Antibody mutations against a Nocardiopsis HicA family toxin

The binder, an antibody Fv, covered a surface of strands, their adjoining loops and a short piece of helix on a type II toxin-antitoxin system HicA family toxin from Nocardiopsis. Structures and outcomes alike came from computation, and no binding was ever measured.

Target: MAPLSHYPAVTGDRLIRALGKVGFVARPKRGKGGHVVLLHPDGRQAVVPVHGGRDLKRTTVRAIVEGLGMGPEELKKLL

Starting design: VH: QVQLVQSGAEVKKPGSSVKVSCKASGYNITNQVVHWVRQAPGQGLEWIGYIMPFQDKIEYNQKFKDKATITADESTNTAYMELSSLRSEDTAVYYCARFGKSNDYWGQGTLVTVSS VL: DIQMTQSPSTLSASVGDRVTITCSASSSVGSVHWYQQKPGKAPKLLIYTTSNLQSGVPARFSGSGSGTEFTLTISSLQPDDFATYYCHQVTIDGSTFGQGTKVEVK

Structure prediction before any mutation:
């Protein structure tokens, strides 16, 4: 797991847009929640919290990105 | 548990068509991507296409664009692939698959044999 | 449209050998996935997103690469590892498998 300090502070919407550049697509919402579910055609999934314009905690960004098999440098290239 | 069960083997004459079914259980196909892949005897894997029902999106390998038609019936939780104008070169095992990090699921395969 | 070319197509090896298989893409891809297939069975995912080991896969398997060049390595070949290996790329626009590499007994 890469160091937490290597991960940028980003909003949920910014992270969703970044991940969209590499093929992640939002699924329709089910129920009421401050999150978006993303699916890639290779079967990877992510759940991204959205708190309006507030940045996600860096621990959350790291957990999502590394759960997708990515690292902080790959994420930075997409922001 | 997640399972993909395909229709049985088919023997077809050249020029005919076949429709292979892929019934999912343990999850809702509306929310996932279903891929179709074939493998001719002694040959490698060839990707045919996918369907993404929640986006009404279907993508095809250009090689199969005029050969294959992929659909899904969400009410029966079943994906389908129809092959038209069959030729002997279409003889292969056809798989449906759901890819995933820890949950890669493949159907058992459907042998389609095209012969006179 | 992206072509995936594996090298070598066939590899003869002995138990204990270090085995390296390469996959070359015709244009840059973000990552590849590696599959193992044995006769009469569906493919089994080994490595996802270039370098991440699938759960339950032995640690002797590893993957690396970026851009157009990717590598699957088996550090010490075991009897269970004689099989055919495929690299695989997937985008929103489609997917391509490499042609396969058969690893067989020397």
């Amino acid at each position: 797991m890469a160091p937490l300090s290597h991960y940028p502070a980003v909003t949920g919407d910014r992270l969703i847009r970044a991940l969209g550049k590499v093929g992640f697509v939002a699924r329709p919402k089910r129920g009421k929640g401050g999150h978006v579910v993303l699916l890639h055609p290779d079967g990877r999934q992510a759940v991204v919290p959205v708190h309006g314009g507030r940045d996600l905690k860096r621990t959350t960004v790291r957990a999502i990105v590394e759960g997708l098999g990515m690292g902080p440098e790959e994420l930075k290239k997409l922001l | 548990q997640v399972q993909l069960v395909q229709s049985g083997a088919e023997v077809k004459k050249p020029g005919s068509s076949v429709k292979v079914s892929c019934k999912a259980s343990g999850y809702n196909i509306t929310n996932q991507v279903v891929h179709w892949v074939r493998q001719a005897p002694g040959q490698g894997l060839e990707w045919i296409g996918y369907i993404m029902p929640f986006q009404d999106k279907i993508e095809y390998n250009q090689k199969f664009k005029d050969k294959a038609t992929i659909t899904a019936d969400e009410s029966t939780n079943t994906a389908y692939m129809e092959l038209s104008s069959l030729r002997s070169e279409d003889t292969a095992v056809y798989y449906c698959a759901r890819f995933g990090k820890s949950n890669d699921y493949w159907g058992q395969g459907t042998l389609v044999t095209v012969s006179s | 449209d992206i072509q995936m070319t594996q090298s070598p197509s066939t590899l003869s090896a002995s138990v204990g050998d270090r085995v390296t298989i390469t996959c070359s893409a015709s244009s840059s891809v973000g990552s590849v996935h590696w599959y193992q297939q044995k006769p009469g069975k569906a493919p089994k995912l080994l490595i996802y997103t270039t370098s991440n080991l699938q759960s339950g896969v032995p640690a002797r398997f590893s993957g690396s690469g970026s851009g157009t060049e990717f590598t699957l390595t088996i550090s010490s070949l075991q009897p269970d590892d004689f099989a055919t290996y495929y690299c695989h790329q997937v985008t929103i626009d489609g997917s391509t498998f490499g042609q396969g590499t058969k690893v067989e007994v020397k």

Heavy and light chain residues carry the prefixes H: and L:, and target residues carry none. Numbering is sequential along each chain. Each trial was made from, and compared with, the best design so far.

The first trial was L:Thr49Glu, in CDR-L2, where the threonine rested against Gly69. It underperformed in silico. The glutamate formed a salt bridge with Arg44, but L:His33 lost its hydrogen bond and packing with Asp42, a loss that may have outweighed the new charge pair.

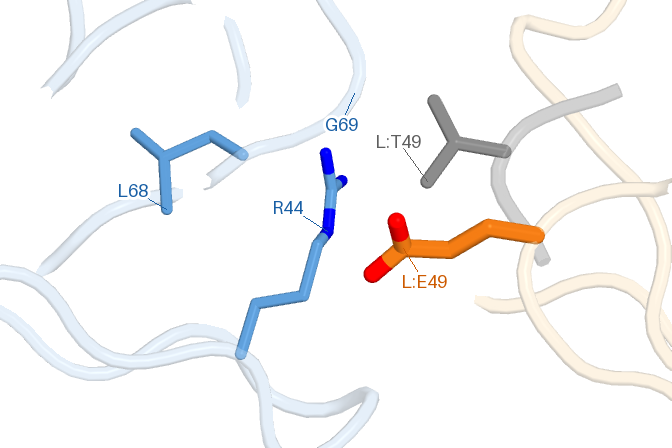
L:Thr49Glu near Arg44, Leu68 and Gly69, with the old side chain gray, the new one orange and target residues blue. These views use one predicted model apiece and draw its polar contacts as dashes; the text follows the consensus of the predictions, so the two can differ.

Trial 2, H:Gln32Tyr, replaced a CDR-H1 glutamine that only grazed Arg27, Leu39 and Gln45. The mutation was predicted to be advantageous and was kept. The tyrosine packed against Leu39, taking over from H:Val33. An aromatic ring probably covered this hydrophobic side chain better than a polar amide could.

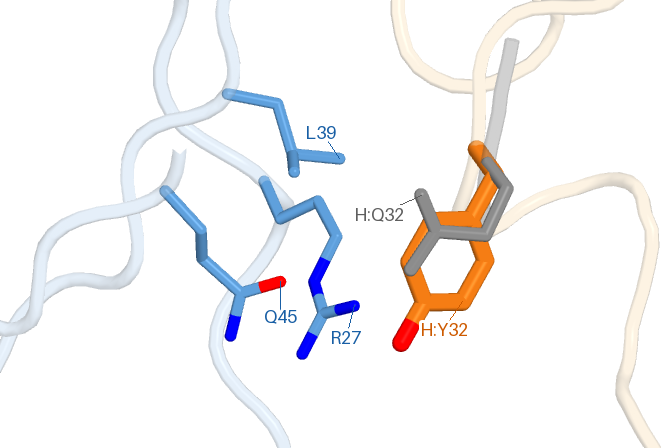
H:Gln32Tyr near Arg27, Leu39 and Gln45.

In trial 3, H:Phe99Asn removed a CDR-H3 ring that lay against Asp42. This was predicted to destabilize the complex. The asparagine hardly reached Asp42 and Gly43, and H:His35 stopped packing on Pro41, suggesting that the ring had also supported its neighbor.

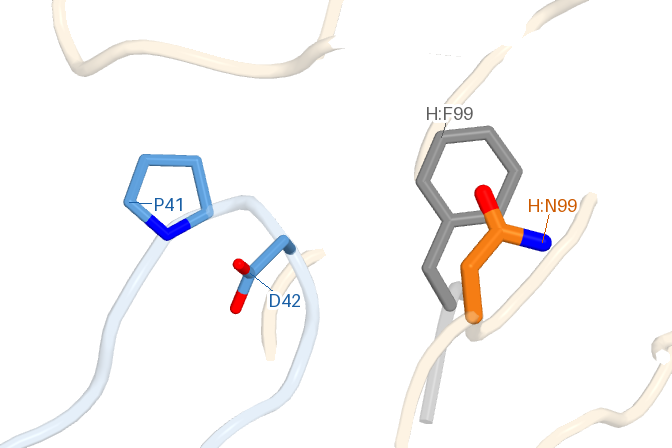
H:Phe99Asn near Pro41 and Asp42.

Trial 4 combined H:Tyr32Gln/H:Gln55Asn/H:Lys57Tyr/H:Asn103Asp. H:Tyr32 had covered Leu39, H:Gln55 had touched Val25 and hydrogen bonded to the Ala26 backbone, and the other two had no stable contact. The set was predicted to be severely damaging. The variant could not be placed reliably on the target, so no contacts explained the result, although undoing trial 2 likely contributed.

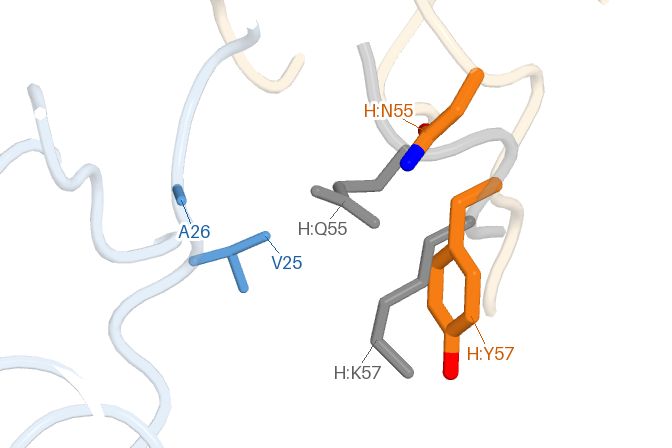
H:Gln55Asn and H:Lys57Tyr near Val25 and Ala26, overlaid on the earlier design's pose.

Trial 5 made H:His35Asn/H:Tyr50Arg/H:Phe99Tyr/L:Thr91Ser. H:His35 and H:Tyr50 had both pressed on Pro41, the histidine also hydrogen bonding to its backbone. H:Phe99 had met Asp42, and L:Thr91 had skimmed His40 and Pro41. The variant underperformed by a wide margin in silico. The new arginine and tyrosine kept their predecessors' contacts, but the asparagine and serine held none. H:Val33 also left Pro41, H:Met52 left Val25, and H:Asn31 lost its backbone hydrogen bond to Arg27. Loosening the pocket around Pro41 was a plausible cause.

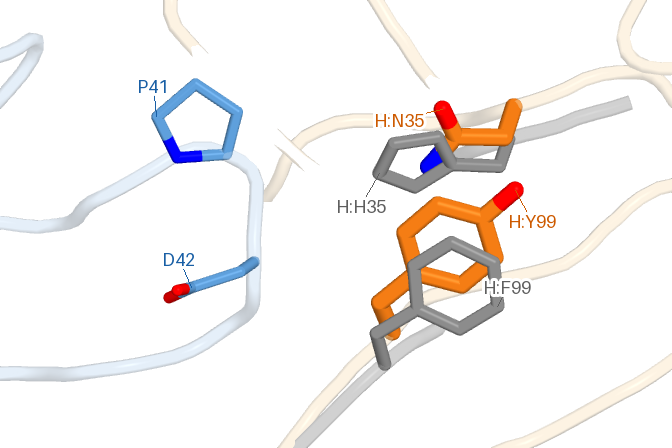
H:Phe99Tyr and H:His35Asn near Pro41 and Asp42.

Trial 6, H:Tyr50Pro/H:Phe99Tyr, changed the rings lying on Pro41 and Asp42, respectively. The pair was predicted to destabilize the complex greatly. H:Tyr99 still met Asp42, but H:Pro50 fell short of the target. Contacts shifted elsewhere: H:Glu74 paired with Arg30 and H:Pro53 reached Leu39, while H:Tyr32 lost Leu39 and H:Gln55 lost its hydrogen bond. Removing a wall of the Pro41 pocket may have let the binder slip.

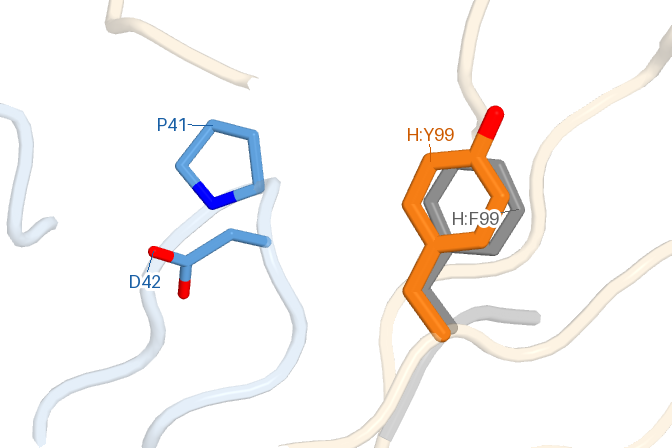
H:Phe99Tyr near Pro41 and Asp42.

Trial 7 was H:Tyr50Lys/H:Phe54Tyr/H:Phe99Leu/L:Thr91Leu. Besides the residues on Pro41 and Asp42, it changed H:Phe54 in CDR-H2, which spanned Val25, Ala26, Arg27, Pro28 and Leu39. The predicted damage was severe. No trustworthy binding arrangement emerged, and with three contacting rings altered together, no single mutation could be blamed.

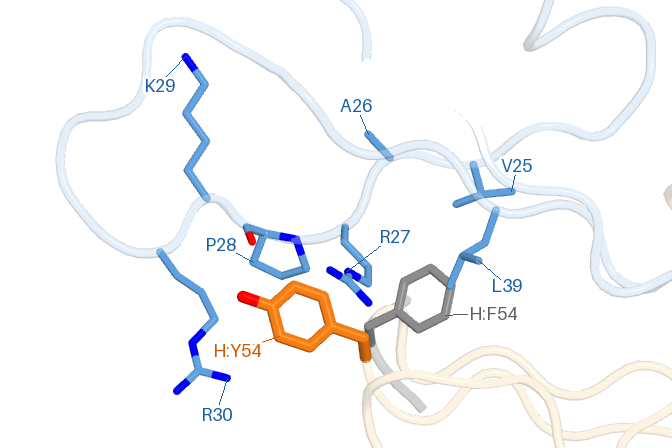
H:Phe54Tyr near Val25 through Arg30 and Leu39, overlaid on the earlier design's pose.

Trial 8 introduced H:Tyr32Gln/H:Asp56Gly/H:Lys101Arg/H:Asn103Asp. The tyrosine had covered Leu39, the lysine had hydrogen bonded to the Gly67 backbone, and the others had no lasting contact. In silico, the variant underperformed. H:Arg101 kept the hydrogen bond and added packing on Arg44, but H:Gln55 lost its bond to Ala26. H:Gln32 only brushed Leu39, and although H:Val33 returned there, trial 2 suggested this was a poor exchange.

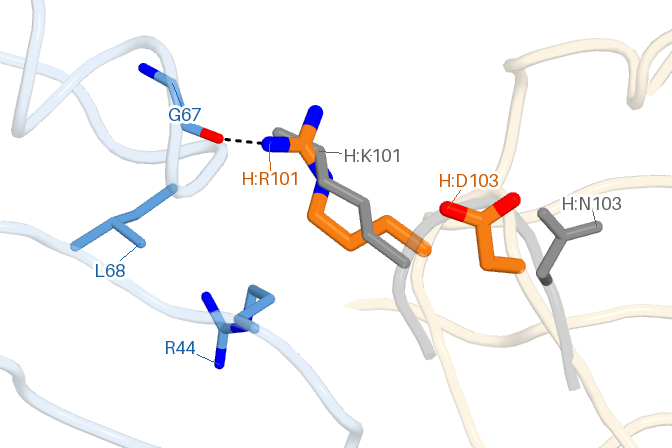
H:Lys101Arg and H:Asn103Asp near Arg44, Gly67 and Leu68.

In trial 9, H:Phe99Pro/H:Gly100Lys altered the ring on Asp42 and the adjacent glycine, which lightly touched Asp42 and Gly43. The pair was predicted to be damaging. The proline packed on both residues and the lysine grazed Gly43, but H:Tyr32 lost Leu39 and H:His35 lost its packing on Pro41. A reshaped CDR-H3 may have displaced these neighbors.

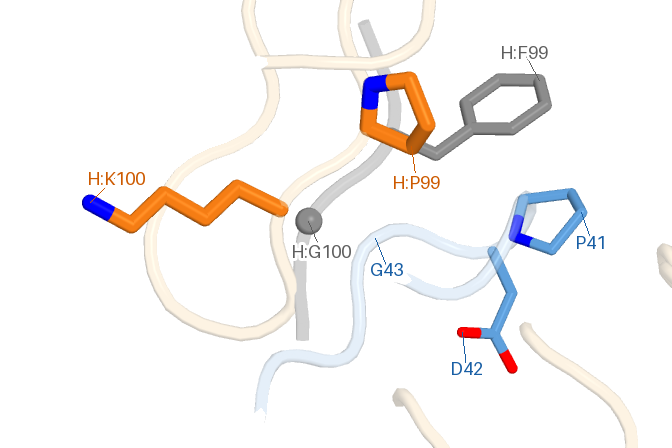
H:Phe99Pro and H:Gly100Lys near Pro41, Asp42 and Gly43.

Trial 10 changed that lightly touching glycine alone, as H:Gly100Leu. It underperformed in silico. The leucine made only glancing contact with Gly43, so it may have added hydrophobic bulk with nothing to bury it against.

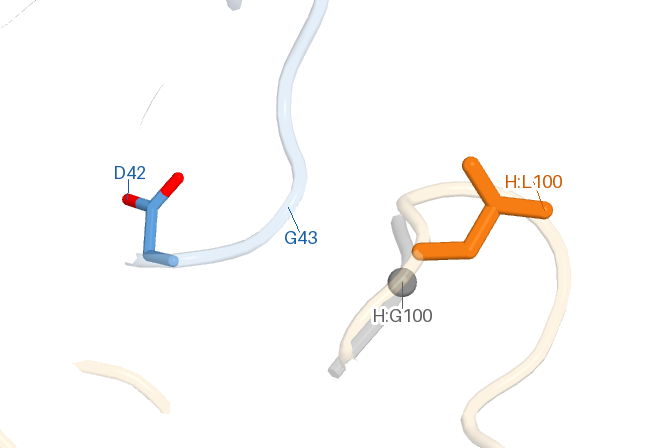
H:Gly100Leu near Asp42 and Gly43.

Trial 11 paired H:Asn31Asp/L:Ser31Leu. The asparagine had packed on Arg27 and bonded to it through its own backbone, while the CDR-L1 serine had no steady partner. Together the mutations were predicted to stabilize the complex, and both were carried forward. H:Asp31 retained the Arg27 contacts and added a salt bridge to Arg30, while L:Leu31 and L:Thr49 packed against Arg44. An arginine offers both a charged tip and a nonpolar stem, so either mutation could have helped.

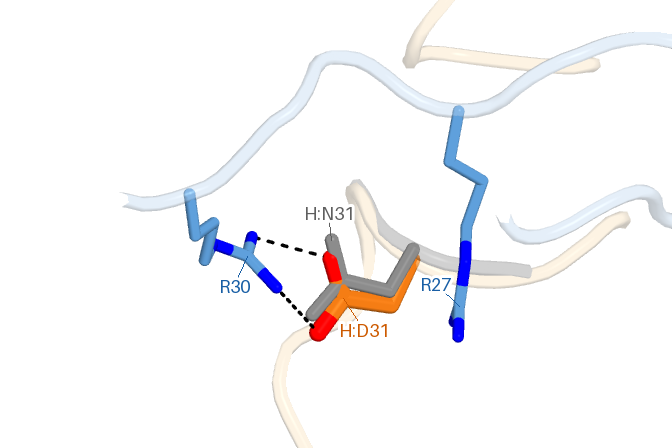
H:Asn31Asp near Arg27 and Arg30.

Trial 12 was H:Asp31Glu/H:Tyr32His/L:Leu31Trp/L:Val90Arg. The first three residues had engaged Arg27 and Arg30, Leu39, and Arg44, respectively, and the CDR-L3 valine had nestled against His40, Pro41 and Asp42. The combination was predicted to be highly damaging. The glutamate missed the salt bridge and the histidine scarcely touched Leu39, though the tryptophan stayed on Arg44. L:Arg90 bonded to the Asp42 backbone, but H:Phe99 and L:His33 both lost Asp42, perhaps crowded out by the long side chain.

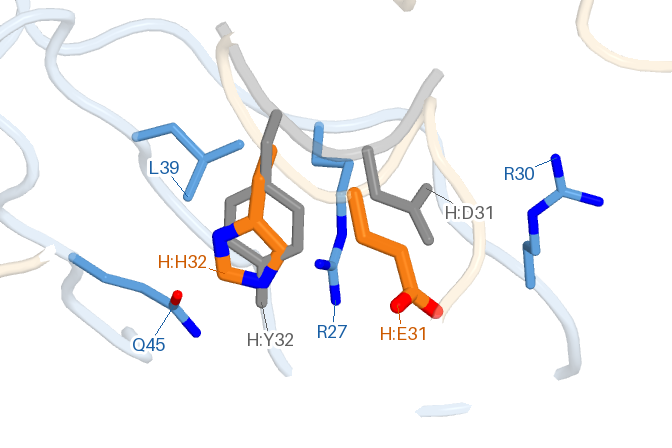
H:Asp31Glu and H:Tyr32His near Arg27, Arg30, Leu39 and Gln45.

Trial 13 brought H:Val34Met/H:Gln55Ser/H:Lys57Arg/L:Asn52Ser. Only the glutamine had held a steady contact, with Val25 and the Ala26 backbone. The variant outperformed the best design so far in silico, and all four mutations were kept. The serine barely reached Val25 and the other three stayed off the target, but framework residue L:Tyr48 gained packing and a hydrogen bond to the backbone at Arg44. The benefit may have been indirect, and the contacts did not reveal which mutation produced it.

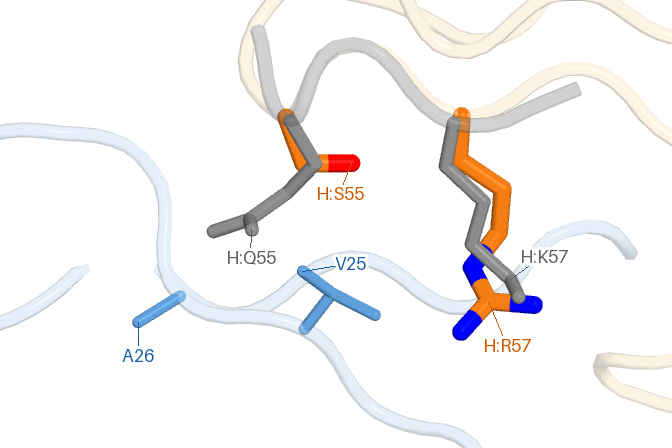
H:Gln55Ser and H:Lys57Arg near Val25 and Ala26.

In trial 14, H:Ser55His/L:Tyr48Trp replaced the serine grazing Val25 and the tyrosine that packed on Arg44 and bonded to the Asp42 and Arg44 backbones. The pair was predicted to be tolerated, with no clear gain, and was not kept. The histidine packed on Val25, while the tryptophan stayed on Arg44 without the hydrogen bonds. Gain and loss may have canceled.

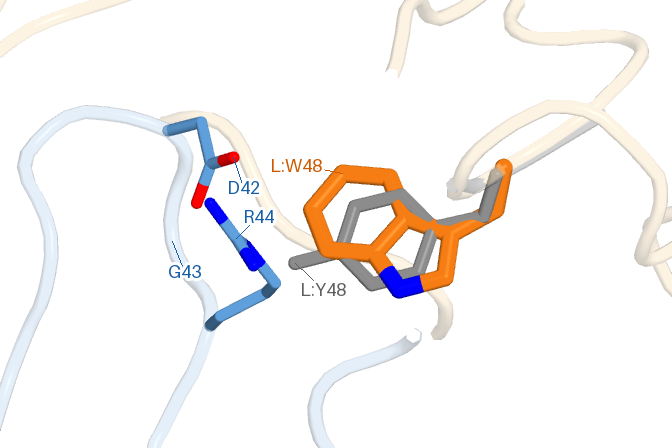
L:Tyr48Trp near Asp42, Gly43 and Arg44.

Trial 15, H:Ser55Asp/H:Gly100Asp, changed two residues with only faint contacts, to Val25 and to Asp42 and Gly43. It performed about the same in silico and was not adopted. H:Asp55 packed on Val25 and H:Asp100 remained marginal, while L:Tyr48 lost Arg44, possibly another even trade. Position H:100 thus appeared not to require glycine, at least in this pairing.

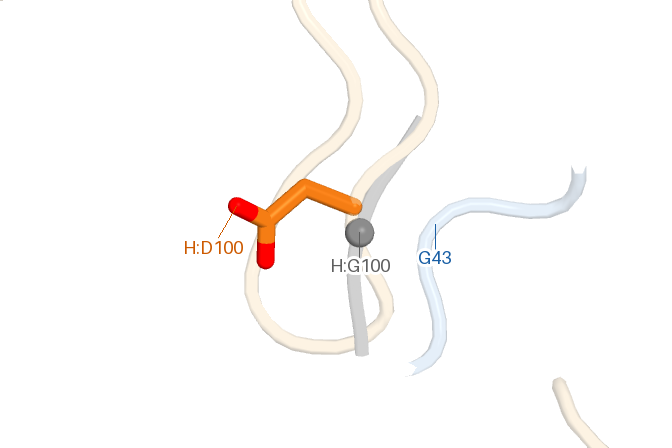
H:Gly100Asp near Gly43.

The best design overall came from trial 13 and carried H:Asn31Asp/H:Gln32Tyr/H:Val34Met/H:Gln55Ser/H:Lys57Arg/L:Ser31Leu/L:Asn52Ser. It far outperformed the starting design in silico, with a confidently predicted interface.

Final design: VH: QVQLVQSGAEVKKPGSSVKVSCKASGYNITDYVMHWVRQAPGQGLEWIGYIMPFSDRIEYNQKFKDKATITADESTNTAYMELSSLRSEDTAVYYCARFGKSNDYWGQGTLVTVSS VL: DIQMTQSPSTLSASVGDRVTITCSASSSVGLVHWYQQKPGKAPKLLIYTTSSLQSGVPARFSGSGSGTEFTLTISSLQPDDFATYYCHQVTIDGSTFGQGTKVEVK

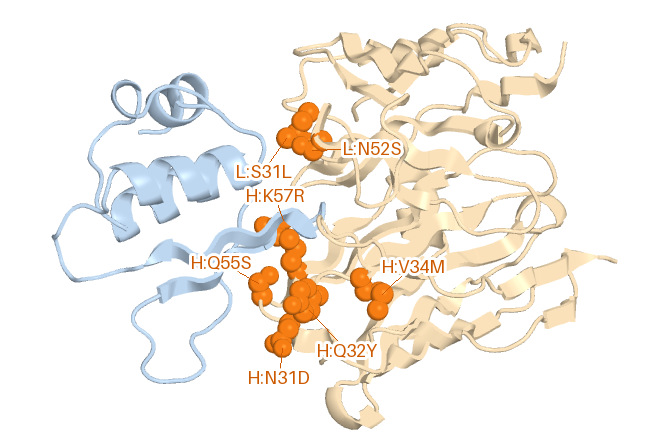
The whole final complex, with the target pale blue, the binder pale orange and side chains that differ from the start as orange spheres.

Overall, the predictions favored a snug enclosure of the target's Pro41 and Asp42. H:Val33, H:Tyr50, H:Met52, L:Val90 and L:Ile92 supplied aromatic and aliphatic packing on the proline, H:Phe99 lay on the aspartate, and H:His35 and L:His33 provided hydrogen bonds. Beside this core, they favored rings at H:32 and H:54 over Leu39 and the Val25 to Pro28 stretch. The best design also had a short acidic side chain at H:31 for Arg30 and packing on Arg44 from L:Leu31, L:Tyr48 and L:Thr49, while H:55 appeared permissive. The predictions disfavored glutamine at H:32, asparagine at H:99, leucine at H:100 and a glutamate at L:49 whose salt bridge came at the expense of contact with Asp42. Replacements of H:His35, H:Tyr50 or L:Val90 occurred only in variants predicted to be far worse, though always alongside other mutations.